The surface this antibody covers is a largely helical patch on a DUF771 domain-containing protein from Bacillaceae. A leucine, two prolines and a tryptophan offer nonpolar footing, among acidic and basic side chains from the helices and neighbouring loops.

The target sequence was: MSKVWWSMQDLKERTGYSEDWLKENILLHPRYRQMLDLENGGFVYYPERKGERWCFIASQMEEFLQKHFRDIFTKKGDTHANQKPLVR

The starting antibody Fv was: VH: QVQLQQSGPRLVRPSQTLSLTCAISGDSISSGFNRWSWIRQSPSRGLEWLGRTPGHSSSSNDYAVSVKSRITVNPDTSRNQFTLQLNSVTPEDTALYYCARVDLGGSSARYAFDYWGQGTLVTVSS VL: QSALTQPASVSGSPGQSITISCTGTSSDVGYGDLVSWYQQHPDKAPKVLLYEVSKRPSGVSSRFSGSKSGNTASLTISGLQAEDQADYHCSSVTETNTWVFGGGTKLTVL

Predicted structure:
């Protein structure tokens, strides 16, 4: 039986990354926040007050992570793109 | 009220390390939605973002490409402060240095620098 | 070289409206709606005027408004006052989650 709603702890366990890494590279990254945030019609509840919890629709978050895997890991090191004009 | 107080030397010799400190009051450096940045300003380049830390560790820091090989930002949760180290400085690193906060959670001005330090003019010369 | 292009200076008389432009690329200003504007008086740190293109933080006058079209964002100051004489900077978040600034605009109130 799989959870239909994930907590941040579930997301950490499923991805193997820290909360800080997930926030910096995915959840608070403007590229992905515009897709994920419930405020924008997405499927992730972003805490607004201290003590509120994250909530993710599990199936949609899994699909998102699979679809965007390449982009997340290539865009994180965008220094490669900025460095390529100097190297080719 | 959130305040950022800067400290550090104002004169640095070429090839040495520029080191500045930003002390935070009225907020916690590890409050989860804040990012802590260094920004510098010069007449020739204007404002220039140098890098940021999420505050509770340096593992998710990010830096501008122009300084990435020389810069380190170190958070210190026990003192509620963060530092800038810029190695191998040249006279082109002469600038007014600011620390600043971004609130990504939206309690203030989301994705903007809502609080700034007072600025530290650092001169790099012999 | 600043990543975003602003006019070096603009001027206006009290009571007039002025507009300051900020032009970038599809990878910053044109990428999303994360443009911010800062006012900087002499010997002072910048102060945020607008965020997310057109939103005002608490305590910022409604005389300041913002808009964006394509790769160009605009700050409009209506009802110009002597205290508006300052430097104005635009900033954008890039698609790689970094920050870029304009070169700044000096506003002179005549």
């Amino acid at each position: 039986m799989s959870k239909v709603w994930w907590s941040m702890q579930d997301l950490k366990e499923r991805t193997g990354y820290s909360e800080d890494w997930l926030k910096e590279n995915i959840l608070l990254h403007p590229r992905y926040r515009q897709m994920l945030d419930l405020e924008n019609g997405g499927f992730v509840y972003y805490p607004e007050r201290k003590g509120e919890r994250w909530c993710f629709i599990a199936s949609q978050m899994e699909e998102f992570l699979q679809k965007h895997f390449r982009d997340i890991f290539t865009k994180k090191g965008d220094t490669h793109a900025n460095q390529k004009p100097l190297v080719r | 009220q959130v305040q950022l107080q800067q400290s550090g030397p104002r004169l640095v010799r070429p090839s040495q390390t520029l080191s500045l400190t930003c002390a935070i009051s009225g907020d916690s450096i590890s409050s989860g939605f804040n990012r802590w940045s260094w920004i510098r300003q010069s007449p020739s380049r204007g404002l220039e973002w140098l890098g940021r830390t999420p505050g509770h560790s340096s593992s998710s820091n990010d830096y501008a490409v122009s300084v990435k090989s020389r810069i380190t930002v170190n958070p210190d949760t026990s003192r509620n402060q963060f530092t800038l180290q810029l190695n191998s400085v040249t006279p082109e690193d002469t600038a007014l240095y600011y620390c600043a906060r971004v609130d990504l959670g939206g309690s203030s001005a989301r994705y903007a620098f809502d609080y700034w330090g007072q600025g530290t003019l650092v001169t790099v010369s012999s | 070289q600043s990543a975003l292009t602003q006019p070096a200076s603009v001027s206006g008389s009290p009571g007039q409206s002025i507009t300051i432009s900020c032009t970038g690329t599809s990878s910053d200003v044109g990428y999303g709606d994360l443009v911010s504007w800062y006012q900087q008086h002499p010997d002072k740190a910048p102060k945020v005027l607008l965020y997310e293109v057109s939103k005002r933080p608490s305590g910022v006058s409604s005389r300041f408004s913002g808009s964006k079209s394509g790769n160009t964002a605009s700050l409009t100051i209506s009802g110009l006052q002597a205290e508006d004489q300052a430097d104005y900077h635009c900033s954008s978040v890039t698609e790689t989650n970094t920050w870029v600034f304009g070169g700044g605009t000096k506003l002179t109130v005549l």

Antibody residues carry H: for the heavy chain or L: for the light chain, and target residues have no prefix. Numbering runs sequentially along each chain. All structures and outcomes here were computed by a predictive model, not measured, and real binding may differ. Each variant was built on the best design so far, the parent, and compared with it.

H:Pro54→Lys, in CDR-H2, was predicted to impair binding. The proline had no steady contact with the target, yet with lysine the antibody could not be placed confidently. Proline may help hold this loop in shape.

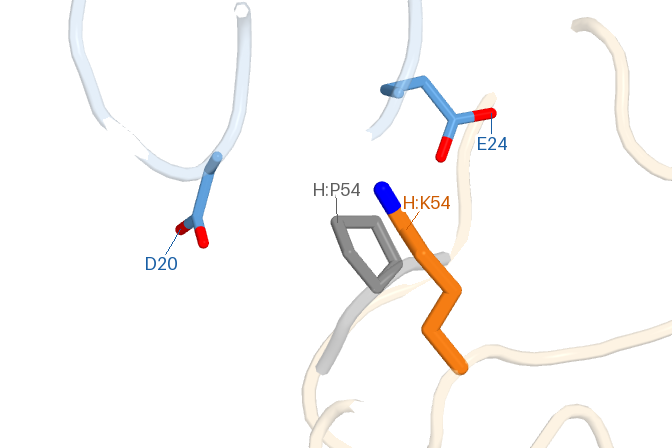
H:Pro54→Lys near Asp20 and Glu24, with the old side chain in gray, the new one in orange and target residues in blue. Dashes in these pictures mark polar contacts in a single prediction; only those that persist from model to model count as bonds in the text.

H:Pro54→His gave a poorer predicted binder, also without a reliable pose. Two quite different replacements had now fared alike, suggesting that losing proline's backbone constraint was the problem.

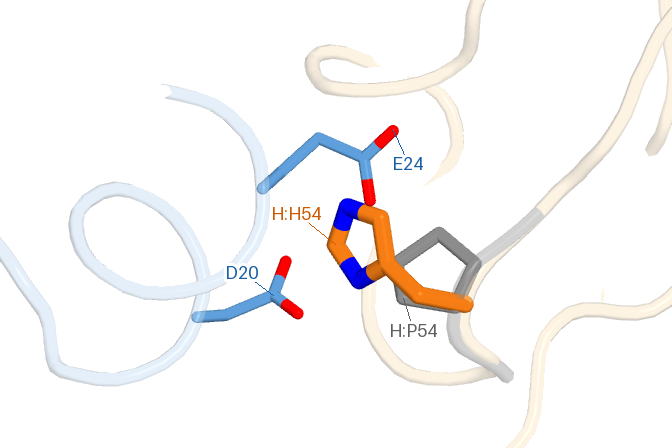
H:Pro54→His, overlaid on the parent's pose, near Asp20 and Glu24.

In CDR-H3, H:Leu104→Glu was expected to reduce affinity. The leucine had rested against Leu28 while its backbone hydrogen-bonded to Arg33. With glutamate the binding mode became uncertain, plausibly because a charge is costly to bury against a nonpolar side chain.

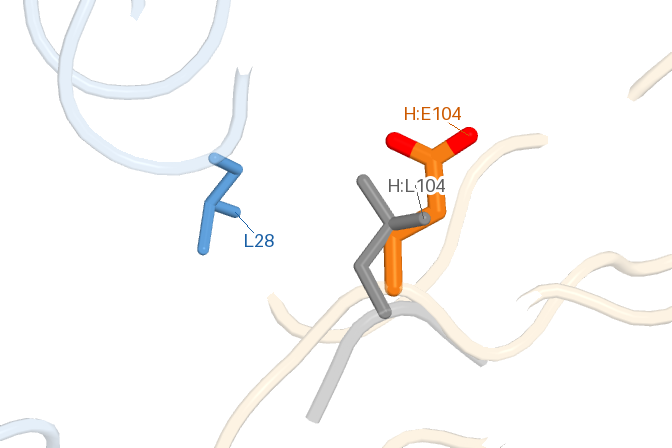
H:Leu104→Glu, overlaid on the parent's pose, beside Leu28.

L:Gly32→Tyr, in CDR-L1, was predicted to improve binding. Where glycine had made no lasting contact, tyrosine lay against Pro30, Arg31 and Gln34 and hydrogen-bonded to the Arg31 backbone, a natural role for a ring with a polar tip. The pose also shifted: the backbones of H:Ser59 and H:Ser60 bonded to Gln83 and His80 respectively, L:Lys55 formed a salt bridge with Glu39, and L:Tyr31 left Arg31. This variant became the parent.

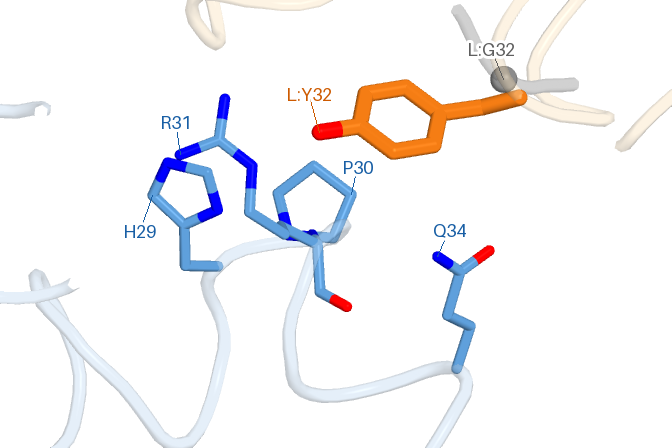
L:Gly32→Tyr with His29, Pro30, Arg31 and Gln34.

H:Arg110→Glu, in CDR-H3, brought a large predicted loss. The arginine had sat near the like charge of Arg33 but formed a salt bridge with Glu39. Reversing its charge left no dependable pose, so pairing with Glu39 probably mattered more than relieving that repulsion.

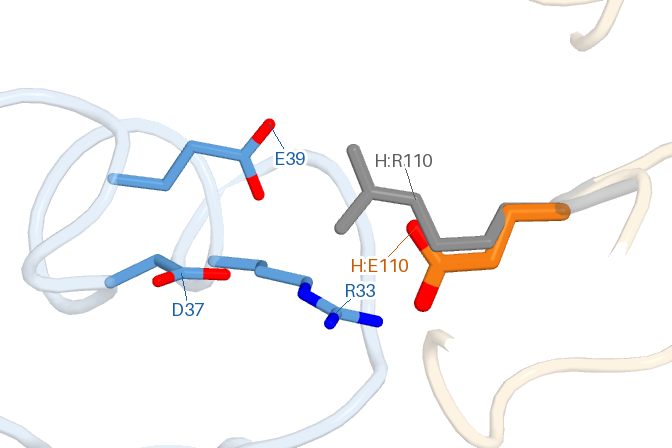
H:Arg110→Glu, overlaid on the parent's pose, with Arg33, Asp37 and Glu39.

H:Ser60→Tyr, in CDR-H2, was expected to reduce affinity sharply. The serine had bonded to His80 through its backbone, and the variant could not be docked with confidence. Tyrosine may have fitted poorly here, though the contacts did not show why.

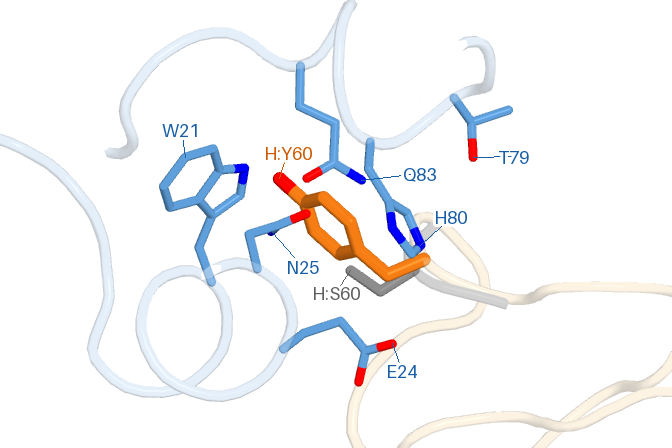
H:Ser60→Tyr, overlaid on the parent's pose, near Trp21, Glu24, His80 and Gln83.

H:Tyr111→Phe, in CDR-H3, made a far poorer predicted binder. The tyrosine had pressed against Pro30 and Arg33 and hydrogen-bonded to both Arg33 and the Leu28 backbone. Phenylalanine lacks only the hydroxyl, yet no convincing pose remained, which pointed to that group as an anchor.

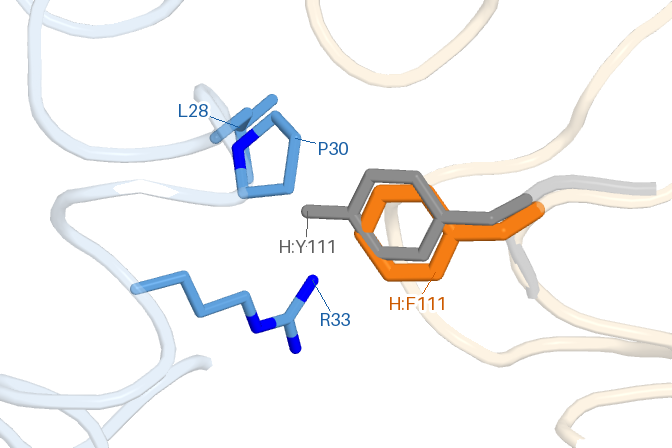
H:Tyr111→Phe, overlaid on the parent's pose, with Leu28, Pro30 and Arg33.

In CDR-L3, L:Glu95→Ala was predicted to impair binding severely. The glutamate had made a backbone hydrogen bond to Arg31, and with alanine the placement became unreliable. Alanine could make the same bond, so the cause may instead have been the loss of negative charge near Arg31, or a change in loop shape.

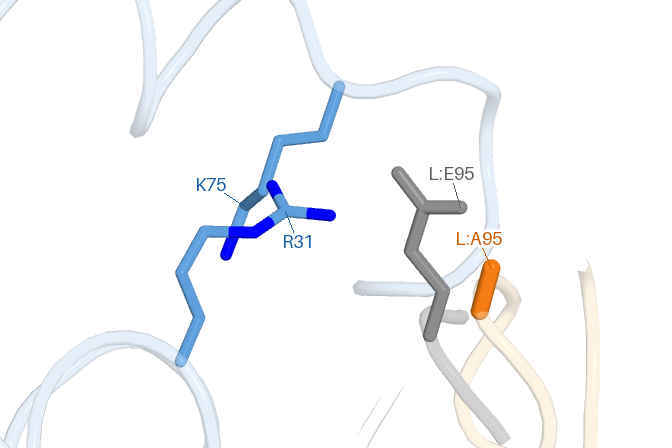
L:Glu95→Ala with Arg31 and Lys75.

Together, H:Phe33→Met and L:Tyr32→Asp produced a large predicted loss. The phenylalanine, in CDR-H1, had nestled against Leu28, Pro47 and Trp54, while the tyrosine had covered Pro30, Arg31 and Gln34. Without the two rings no clear binding mode emerged, and the blame could not be divided between them.

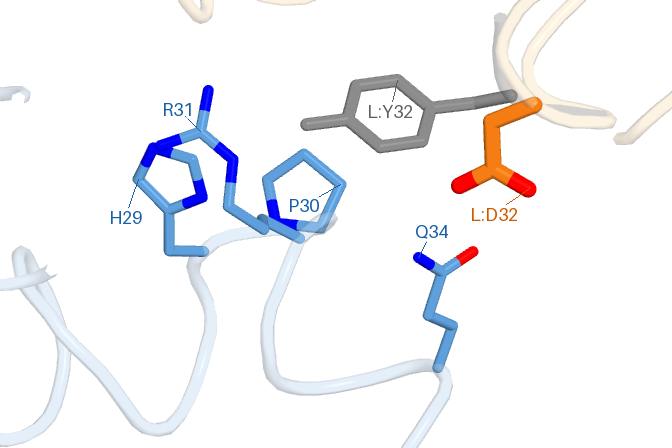
L:Tyr32→Asp, overlaid on the parent's pose, with His29, Pro30, Arg31 and Gln34.

H:Gly106→Tyr, in CDR-H3, was expected to enhance affinity. Glycine had no steady partner, whereas tyrosine reached a target loop and lay along Glu48, Arg49 and Lys50. These charged residues have long carbon stems, which probably gave the ring a surface to rest on. The mutation was carried forward.

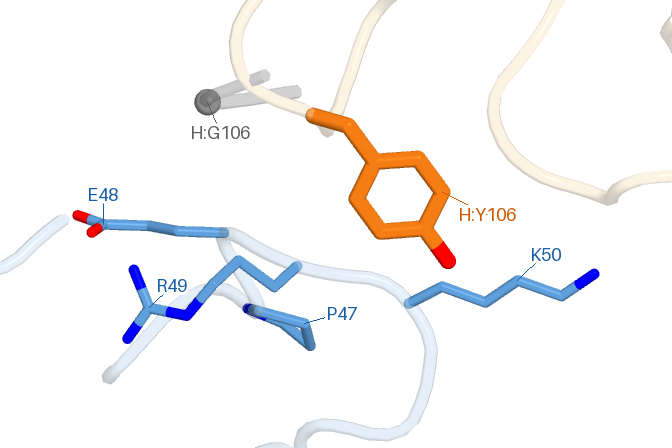
H:Gly106→Tyr with Pro47, Glu48, Arg49 and Lys50.

Next door, H:Gly105→Arg left predicted binding about unchanged. Glycine had grazed Pro47 and Glu48, and arginine leaned on Glu48 without forming a salt bridge. H:Arg52 paired with Glu24 and the H:Gly32 backbone bonded to Lys23, but H:Tyr106 traded Arg49 and Lys50 for Glu39, and H:Tyr111 lost its packing against Arg33. The changes seemed to cancel, and the parent stayed.

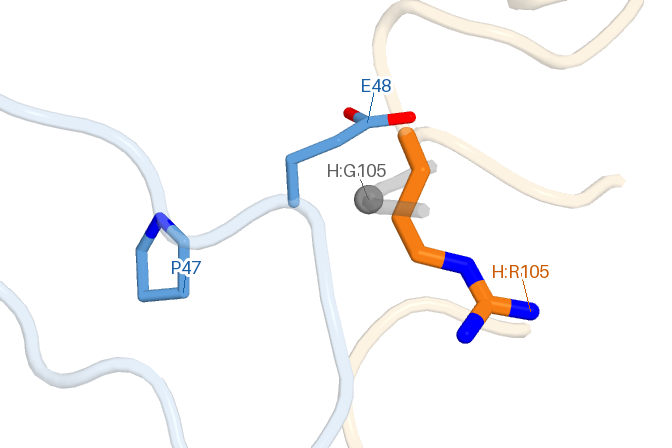
H:Gly105→Arg with Pro47 and Glu48.

L:Tyr32→Trp yielded a poorer predicted binder. In this parent the tyrosine touched Pro30 and Arg31, and tryptophan kept both while adding Gln34. The contacts therefore did not explain the result, a reminder that covering more surface need not mean a better fit.

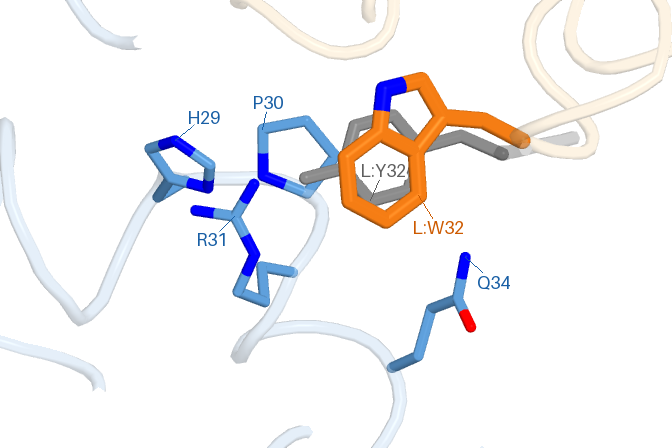
L:Tyr32→Trp with His29, Pro30, Arg31 and Gln34.

Also in CDR-L1, L:Leu34→Gly was expected to reduce affinity greatly. Leucine had sat against Pro30, and glycine made no stable contact. L:Val93 moved onto Pro30, L:Tyr31 replaced L:Tyr32 at Arg31, and H:Arg52 paired with Glu24. Apparently none of this made up for the missing nonpolar side chain or a looser loop.

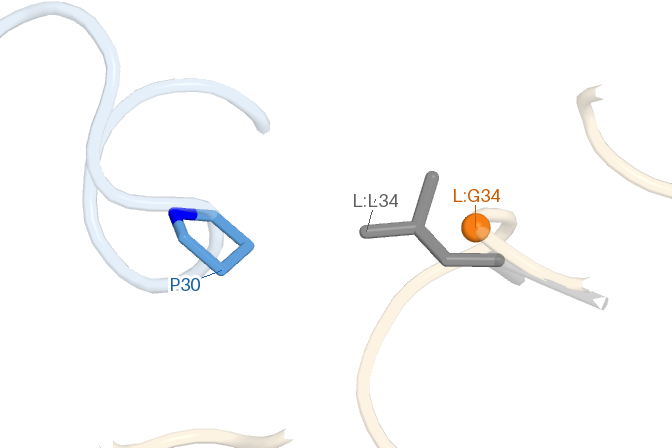
L:Leu34→Gly beside Pro30.

Combining H:Tyr111→Gln with L:Lys55→Tyr was predicted to impair binding heavily. H:Tyr111 had engaged Leu28, Pro30 and Arg33, whereas the lysine, in CDR-L2, by now only brushed Glu39. The variant had no trustworthy pose. The earlier phenylalanine result made the loss of H:Tyr111 a suspect, but neither mutation was tested alone.

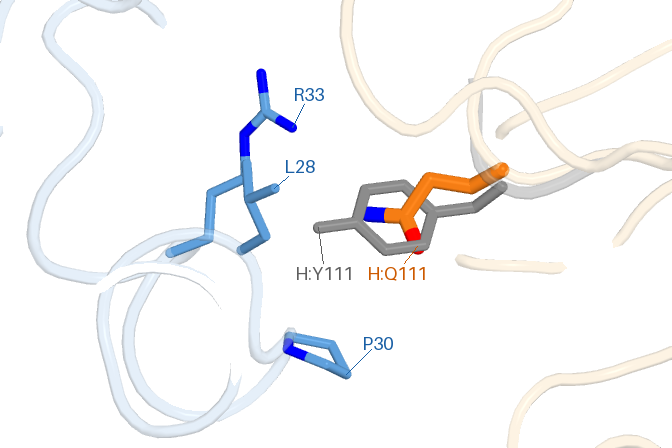
H:Tyr111→Gln, overlaid on the parent's pose, with Leu28, Pro30 and Arg33.

The pair H:Leu104→Gln and H:Tyr106→Asn led to a predicted loss. Glutamine kept the backbone bond to Arg33 but gave up Leu28, and asparagine only skimmed Glu48 where tyrosine had spanned Glu48 to Lys50. Both polar replacements shed packing, and either could have been responsible.

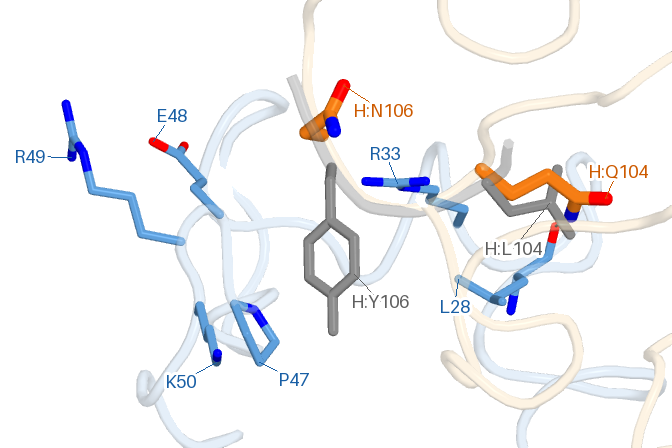
H:Leu104→Gln and H:Tyr106→Asn with Leu28, Arg33 and Pro47 through Lys50.

H:Tyr106→Leu was expected to reduce affinity. Of the tyrosine's partners, leucine retained only Arg49. Nonpolar character alone seemed insufficient, and the ring's reach or its hydroxyl probably mattered.

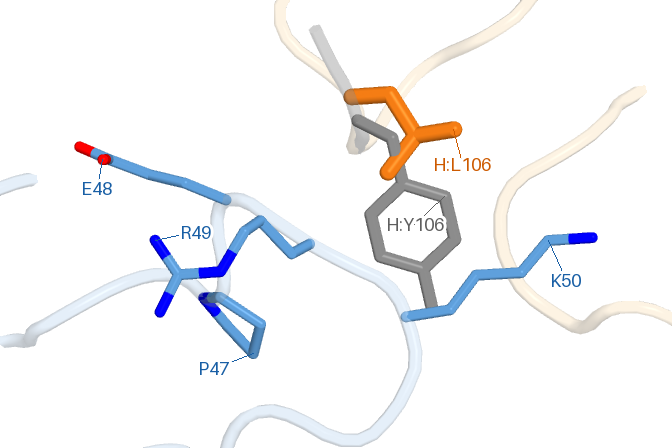
H:Tyr106→Leu with Pro47, Glu48, Arg49 and Lys50.

H:Ser60→Phe together with H:Gly105→Arg gave a better predicted binder. The serine had scarcely reached Glu24, but phenylalanine settled against Asp20, Trp21, Glu24 and His80, gaining aromatic neighbours for its ring. Arginine again leaned on Glu48, where glycine had made only glancing contact. H:Tyr106 left Arg49 and Lys50 for Glu39, and its backbone and that of H:Ser107 bonded to Glu48.

Because the arginine alone had been neutral in this parent, the gain probably depended on phenylalanine, by itself or in cooperation. Tyrosine's earlier result at H:60 might reflect its hydroxyl or its different sequence background. Both mutations were kept.

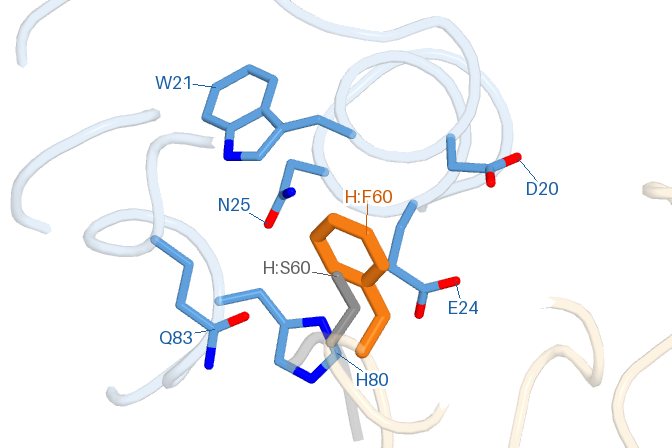
H:Ser60→Phe with Asp20, Trp21, Glu24 and His80.

That variant was the best overall and a far better predicted binder than the start. It carried L:Gly32→Tyr, H:Ser60→Phe, H:Gly105→Arg and H:Gly106→Tyr.

Its sequence was: VH: QVQLQQSGPRLVRPSQTLSLTCAISGDSISSGFNRWSWIRQSPSRGLEWLGRTPGHSSSFNDYAVSVKSRITVNPDTSRNQFTLQLNSVTPEDTALYYCARVDLRYSSARYAFDYWGQGTLVTVSS VL: QSALTQPASVSGSPGQSITISCTGTSSDVGYYDLVSWYQQHPDKAPKVLLYEVSKRPSGVSSRFSGSKSGNTASLTISGLQAEDQADYHCSSVTETNTWVFGGGTKLTVL

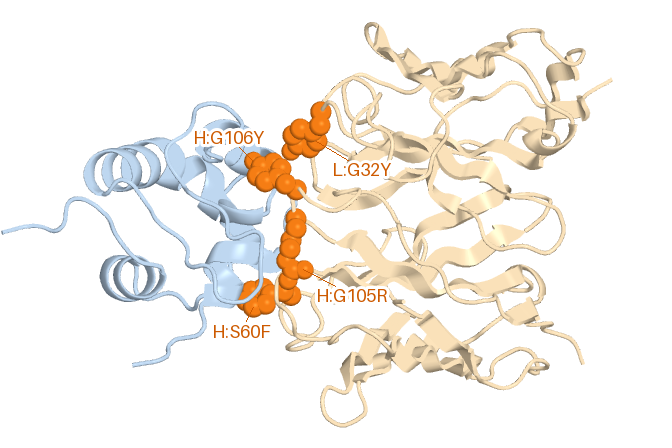
The final complex, with the target in pale blue, the antibody in pale orange and side chains that differ from the start as orange spheres.

What, then, did this target want from a binder? The predictions favored close packing around the stretch from Leu28 to Arg33: leucine at H:104 against Leu28, leucine at L:34 against Pro30, and tyrosines at H:111 and L:32, each offering a ring and a hydrogen bond to the target's backbone. H:Phe33 covered Leu28, Pro47 and Trp54, although its contribution was never isolated. Around that core, they favored arginine at H:110 opposite Glu39, tyrosine at H:106, and phenylalanine at H:60 beside Trp21 and His80, the last tested only alongside H:Arg105.

They disfavored putting charge against Leu28, reversing the charge at H:110, removing the hydroxyl of H:Tyr111, stripping the side chain from L:Leu34 and enlarging L:Tyr32 to tryptophan, as well as tyrosine at H:60 in the one setting tried. They also favored keeping H:Pro54 and L:Glu95, whose predicted importance was greater than their direct contacts suggested.